Designing a nanobody against a DUF433 protein from Microbulbifer

The target is a DUF433 domain-containing protein from the bacterium Microbulbifer, and the sequence used here may be just one domain of it. The site is a patch of helices and loops where acidic side chains lie alongside methionines and a tyrosine. All structures and binding outcomes here are computed, and none has been measured.

Target sequence: MEYQPYIEVDPQRRGGKACIKGTRIAVADILEMLGDGMSFSEIIDDYPDLNSTKIRAALSYAAAQQRKGRAA

Starting nanobody: QVQLVESGGGLVQVGGSLRLSCVVSGSTRSMYSAGWYRQAPGKRREMVADIKPLGDTNYAGSVKGRFTISRDNAKKTSYLQMNNVKPEDTGVYYCRLKDDSPYWGQGTQVTVSS

Co-folded model of the target and the binder:
């Protein structure tokens, strides 16, 4: 999906980590919650500034970043 | 099966401090939401503090600035640090997980004496 409307990088927020726009919730935070087995509904229940679209945008952003990286 | 065991309660003087613990067994998650509640005799159970998966905390107005919730996910333990305690803090304290546990433990009694 097109993640750009939902992702923001601000040098003054979270040390420049990619975050969900308008929040301090980093893409990495969302990945960690999903990796620990939390469902979308559990994450949204705890962080109601998120929704399914924003969580999917974080995943799309992470996938795009991973495609830019190279195995050393 | 998720189980919860509260401990650390007892008698504490007004203005004193006490640290409560809640040990969780049966959960497989490395991070989780936890909450502390209390019930005074003849009153309904009320929220005291909670902590979310990423460490955000929330407090009842009556305890804000005096109590601190924390956790150690490696030990599957939640803590409630009670400072500058007041007589109205007297009651049975319970912990709870938001994830999987509908269960209330036996609680731990806190009694604030003057």
């Amino acid at each position: 999906m097109e993640y750009q409307p939902y992702i923001e990088v601000d040098p003054q927020r979270r040390g420049g980590k990619a975050c969900i726009k308008g929040t301090r919730i980093a893409v990495a935070d969302i990945l960690e919650m999903l990796g620990d087995g939390m469902s979308f509904s559990e994450i949204i229940d705890d962080y109601p500034d998120l929704n399914s679209t924003k969580i999917r945008a974080a995943l799309s952003y992470a996938a795009a970043q991973q495609r830019k990286g190279r195995a050393a | 099966q998720v189980q919860l065991v509260e401990s650390g309660g007892g008698l504490v003087q007004v203005g004193g401090s006490l640290r409560l613990s809640c040990v969780v067994s049966g959960s497989t998650r490395s991070m989780y939401s936890a909450g502390w509640y209390r019930q005074a005799p003849g009153k309904r159970r009320e929220m005291v503090a909670d902590i979310k998966p990423l460490g955000d905390t929330n407090y009842a107005g009556s305890v804000k600035g005096r109590f601190t919730i924390s956790r150690d996910n490696a030990k599957k333990t939640s803590y409630l640090q009670m400072n500058n305690v007041k007589p109205e803090d007297t009651g049975v304290y319970y912990c709870r997980l938001k994830d999987d546990s509908p269960y209330w433990g036996q609680g731990t009694q806190v009694t604030v004496s003057s």

Residues are numbered sequentially along each chain, without an antibody scheme. The target's helices supply Asp29, Glu32, Met33, Asp36, Glu42, Asp45 and Asp46 to the site, and its loops supply Ile25, Gly37, Met38, Tyr47 and Pro48.

The starting binder uses all three of its binding loops, or CDRs. CDR1 reaches target residues from Glu32 to Asp46, CDR2 gathers around target Tyr47, and Lys98 in CDR3 forms a salt bridge with target Asp46. Each variant is made from, and compared with, the best design so far, which we call the template.

The S30R variant is predicted to bind the target more tightly than the starting design. In CDR1, Ser30 hydrogen bonds to target Asp36 through both backbone and side chain, whereas Arg30 keeps only the backbone bond. The contacts therefore do not explain the gain, although a positive charge plausibly suits so acidic a surface. Arg30 joins the template.

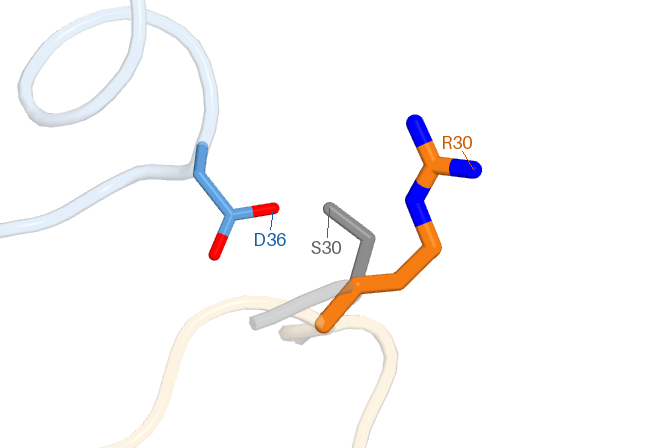
S30R beside target Asp36, with the old side chain in gray, the new one in orange and the target in blue. Dashes in these pictures mark polar contacts in a single prediction; the text goes by what most predictions agree on, which may be fewer bonds.

The thing to know about M31S is that it is expected to weaken the interaction. Binder Met31 lies against target Glu32, Met33 and Asp36, with a backbone hydrogen bond to Asp36. Serine touches and hydrogen bonds to Asp36 alone, and binder Arg29 and Arg30 lose their contacts with that residue. A short polar side chain seems unable to cover the surface that methionine spans, and Met31 stays.

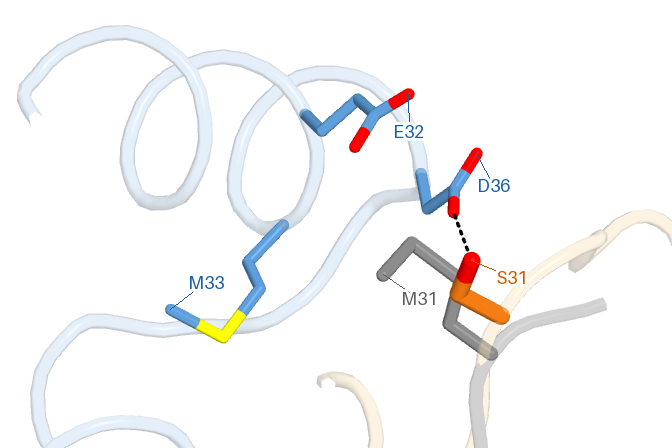
M31S with target Glu32, Met33 and Asp36.

In the P53S+G55Y+D99R variant, predicted recognition of the target is far poorer. In the template, Pro53 nestles against target Met33, Met38, Asp46 and Tyr47, Gly55 grazes target Tyr47, and Asp99 sits near the like charge of target Glu42. The variant cannot be placed reliably on the target, so its contacts are unknown and no single replacement can be blamed. None is kept.

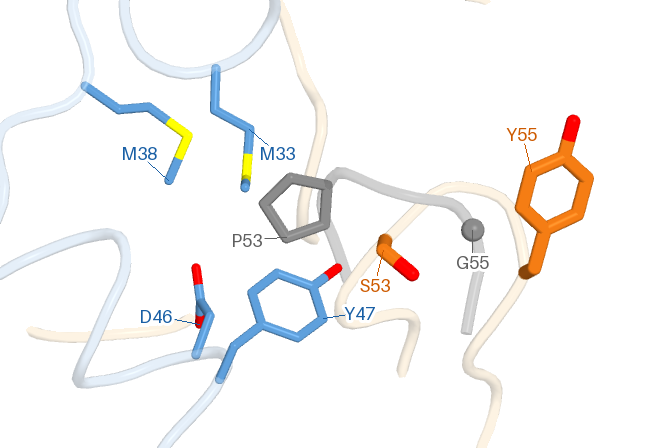
P53S and G55Y laid onto the template's pose, with target Met33, Met38, Asp46 and Tyr47.

Modelling L54R suggests much poorer binding. Leu54, in CDR2, rests against target Asp29, Met33 and Tyr47, and its backbone hydrogen bonds to Tyr47. With arginine, no dependable arrangement of the complex emerges. This spot probably needs a well-fitting nonpolar side chain despite the acids nearby, and the template keeps leucine.

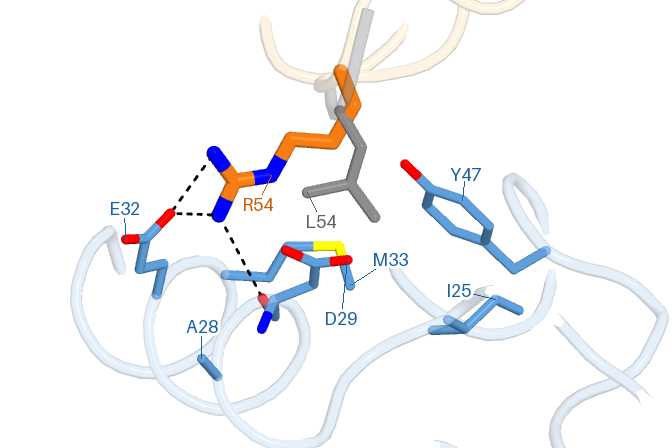
L54R among target Ile25, Ala28, Asp29, Glu32, Met33 and Tyr47.

As for D100G, the binder is computed to hold the target more tightly. Asp100, in CDR3, has no lasting target contact, while Gly100 makes a backbone hydrogen bond to target Glu42. Removing a negative side chain may let the loop approach this acid. Contacts also shift elsewhere: binder Arg29, for example, trades its salt bridge with target Asp36 for a hydrogen bond to the backbone of target Gly37, and binder Asp56 settles against target Tyr47. Gly100 is carried forward.

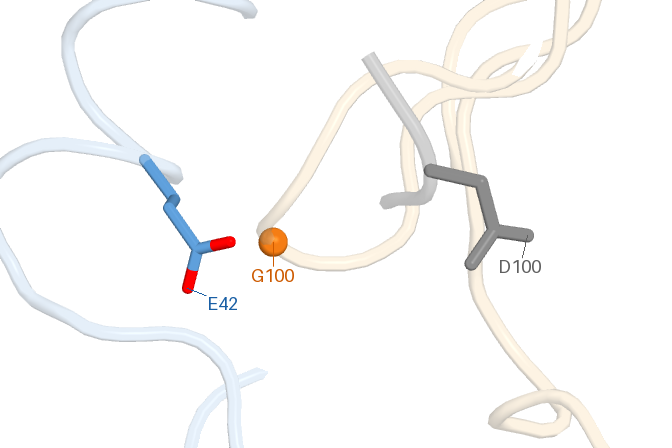
D100G near target Glu42, with the earlier binder laid onto the new pose.

Made on this updated template, the M31S variant is predicted to bind less tightly. Ser31 retains the backbone hydrogen bond to target Asp36 but gives up methionine's packing against target Glu32, Met33 and Asp36. The same outcome in two backgrounds supports the inference that this packing matters, and Met31 again stays.

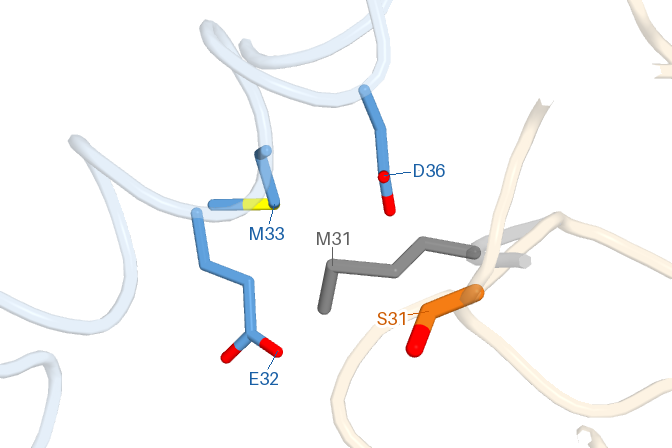
M31S in the updated template, with target Glu32, Met33 and Asp36.

The main point about M31H+K52N+D56V is that it greatly weakens the modelled interaction. Besides Met31, it removes binder Lys52, which forms a salt bridge with target Asp46 and leans on Tyr47, and binder Asp56, which hydrogen bonds to that tyrosine. The variant has no trustworthy placement. Lost packing, charge pairing and hydrogen bonding could each contribute, and the template is unchanged.

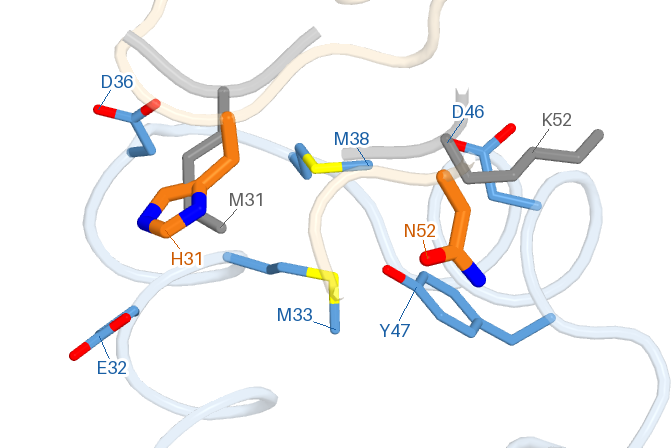
M31H and K52N with target Glu32, Met33, Asp36, Met38, Asp46 and Tyr47.

In the Y32T variant, predicted recognition is about the same. Although binder position 32 belongs to CDR1, neither tyrosine nor threonine there touches the target consistently, which probably explains the tolerance. Small gains and losses of contact occur elsewhere, and the template retains Tyr32.

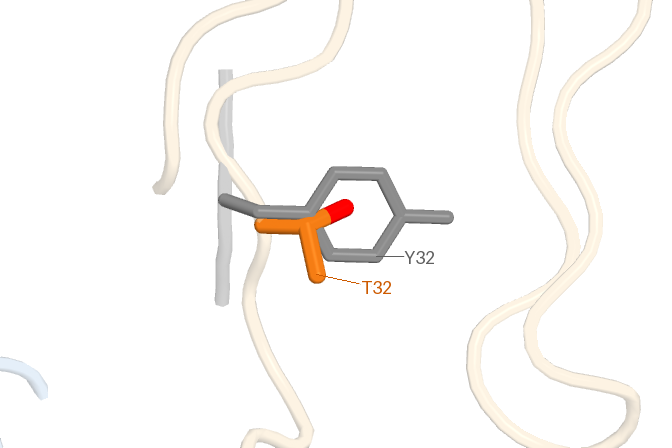
Y32T, with no target residue close enough to be drawn.

Modelling N58S suggests essentially unchanged binding. Neither Asn58 nor Ser58, in CDR2, makes a stable contact with the target. Belonging to a binding loop does not by itself put a residue in the interface. Asn58 stays.

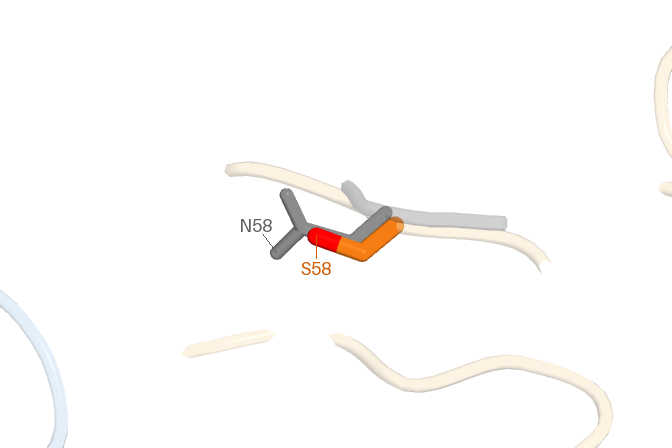
N58S, with no target residue near enough to show.

With R29I, the binder is expected to hold the target far more loosely. Arg29, in CDR1, lies along target Asp36, Gly37 and Met38, hydrogen bonds to the Gly37 backbone and forms a salt bridge with Glu42. Isoleucine only brushes these residues. CDR3 suffers too, as Lys98 loses its salt bridge with target Asp46 and Gly100 its bond to target Glu42. Arginine's reach and charge appear to steady more than its own loop, and it is retained.

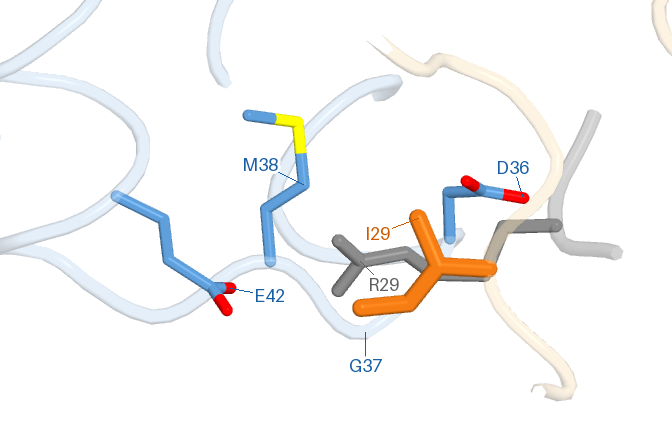
R29I with target Asp36, Gly37, Met38 and Glu42.

The R29L+M31Y+P53M variant is predicted to bind much less tightly than the template. Binder Leu29 touches only target Asp36, without arginine's salt bridge to Glu42, and binder Tyr31 touches only target Glu32. Binder Met53 meets target Glu32, Met33 and Asp36, whereas proline meets Met38, Asp46 and Tyr47. The new nonpolar contacts seem a poor exchange for the old interactions, though the replacements cannot be judged separately. All are dropped.

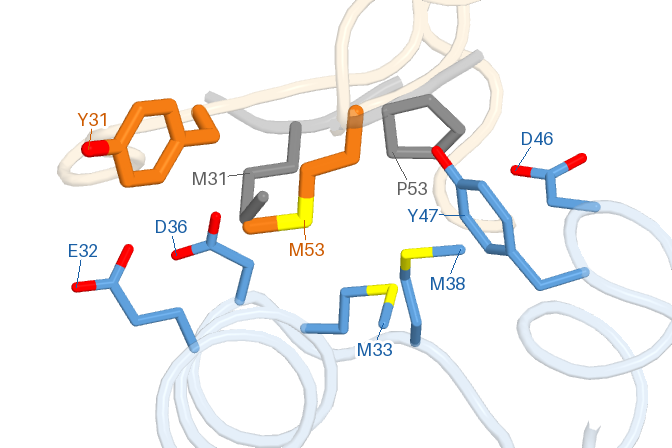
P53M and M31Y with target Glu32, Met33, Asp36, Met38, Asp46 and Tyr47.

What matters about K52Y+P53Y+D56W is that it sharply weakens the predicted interaction. Each new CDR2 ring finds target partners: Tyr52 lies on Asp46 and Tyr47, Tyr53 on Met33, Asp36 and Met38 with a hydrogen bond to Asp36, and Trp56 on Ile25 and Tyr47. However, the salt bridge from binder Lys52 and the hydrogen bond from binder Asp56 disappear, and binder Met31 comes away from target Glu32 and Met33. The added bulk may disturb the neighbouring fit, and the template stands.

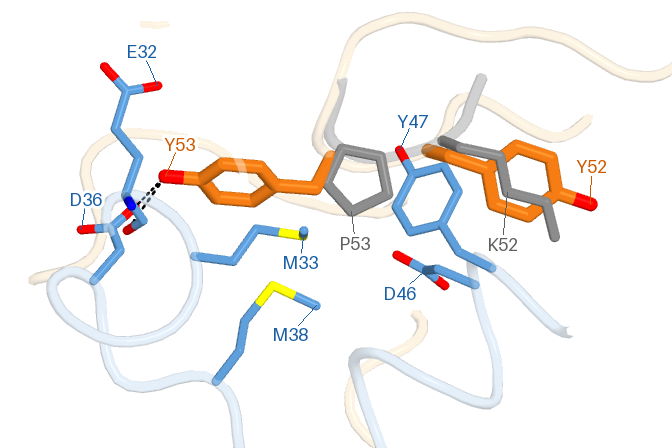
P53Y and K52Y with target Glu32, Met33, Asp36, Met38, Asp46 and Tyr47.

In the T28I+S33R+K52R variant, computed recognition is better. In CDR1, Arg33 forms a salt bridge with target Asp46 where serine offers a hydrogen bond. Binder Arg52 gives up lysine's salt bridge to that aspartate and bonds to its backbone, while staying against target Tyr47. Binder position 28 has no persistent contact before or after, and Arg29 loses its bond to target Gly37. The new arrangement around Asp46 is a plausible source of the gain, but no variant isolates it. All three replacements enter the template.

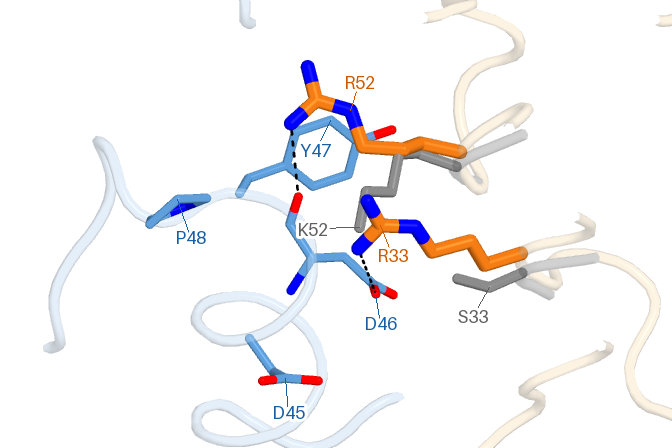
K52R and S33R with target Asp45, Asp46, Tyr47 and Pro48.

Modelling M31Y+L54Y+D99Q suggests far poorer binding. Binder Met31 and Leu54 both press against target Met33 and its neighbours, while binder Asp99 only skims target Glu42. The tyrosines may fit badly around Met33, but the variant yields no reliable complex in which to check this. It is set aside.

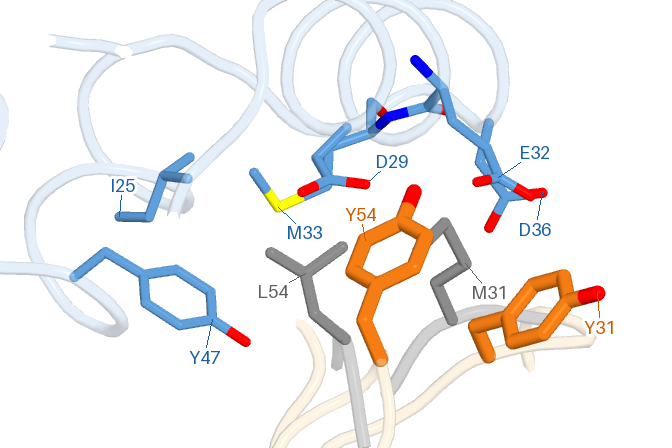
L54Y and M31Y laid onto the template's pose, with target Ile25, Asp29, Glu32, Met33, Asp36 and Tyr47.

As for L54A, the binder is predicted to hold the target far more loosely, and its position on the target becomes uncertain. Alanine could in principle keep the backbone bond to target Tyr47, so the likely loss is leucine's packing against target Asp29, Met33 and Tyr47. Together with L54R, this suggests that both size and nonpolar character matter. Leu54 stays.

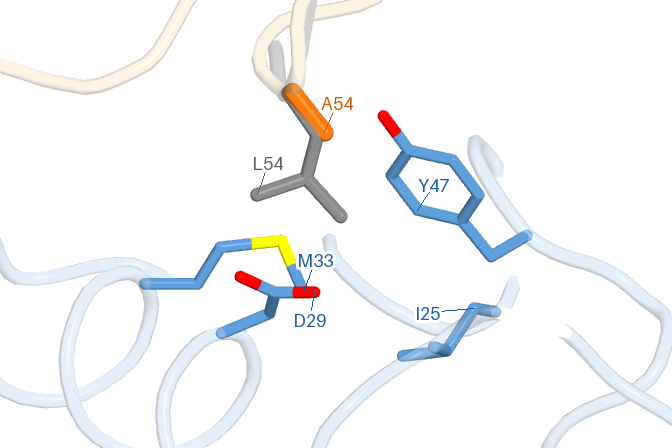
L54A laid onto the template's pose, with target Ile25, Asp29, Met33 and Tyr47.

The R33I+P53S+K98Y variant is expected to bind much less tightly than the template. Binder Ile33 touches target Asp46 but cannot pair with its charge, and binder Tyr98 just reaches target Glu42, losing lysine's salt bridges to Asp45 and Asp46. Binder Ser53 keeps proline's contact with target Met38 and hydrogen bonds to Asp46 and Tyr47. Those bonds apparently fail to offset the lost charges and packing, and the variant is not adopted.

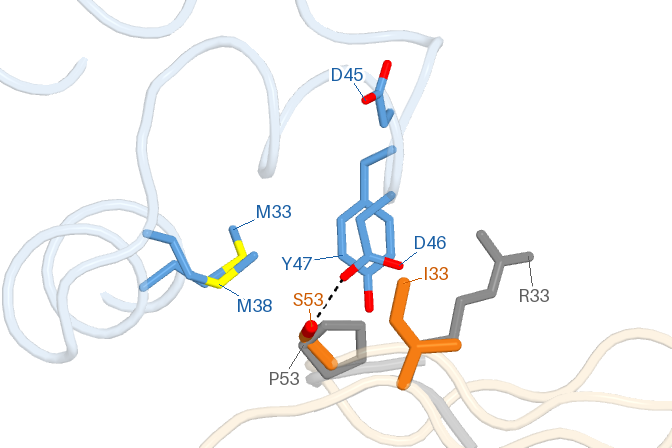
P53S and R33I with target Met33, Met38, Asp45, Asp46 and Tyr47.

The best design overall is T28I+S30R+S33R+K52R+D100G. It is predicted to bind far better than the starting nanobody, and its interface is modelled with confidence. In this complex, binder Arg30 also forms a salt bridge with target Asp36.

Final nanobody: QVQLVESGGGLVQVGGSLRLSCVVSGSIRRMYRAGWYRQAPGKRREMVADIRPLGDTNYAGSVKGRFTISRDNAKKTSYLQMNNVKPEDTGVYYCRLKDGSPYWGQGTQVTVSS

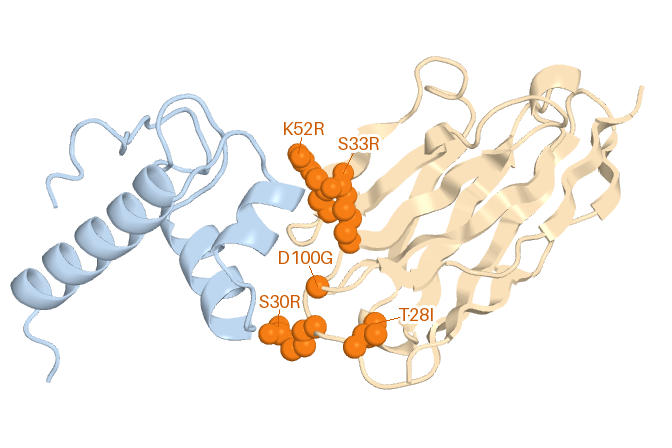
The whole final complex, with the target in pale blue, the binder in pale orange and the side chains that differ from the start as orange spheres.

Against this target, the predictions favor positive charges arranged around closely fitted nonpolar contacts. On the charged side, binder Arg29 pairs with target Glu42, Arg30 with Asp36, Arg33 with Asp46, and Lys98 with Asp45 and Asp46. Binder Arg52 bonds to the backbone of target Asp46, Asp56 to target Tyr47, and a glycine at binder position 100 is preferred to an acid. Single replacements support Arg29, Arg30 and Gly100, while the evidence for the others comes from contacts and combined changes.

For the nonpolar contacts around target Met33, Met38 and Tyr47, the predictions favor methionine at binder position 31, leucine at 54 and, less certainly, proline at 53. Binder positions 32 and 58 tolerate the replacements tried. The changes to avoid are shrinking 31 or 54, putting arginine at 54, exchanging the salt-bridging residues for neutral ones, and crowding the interface with several aromatic rings at once.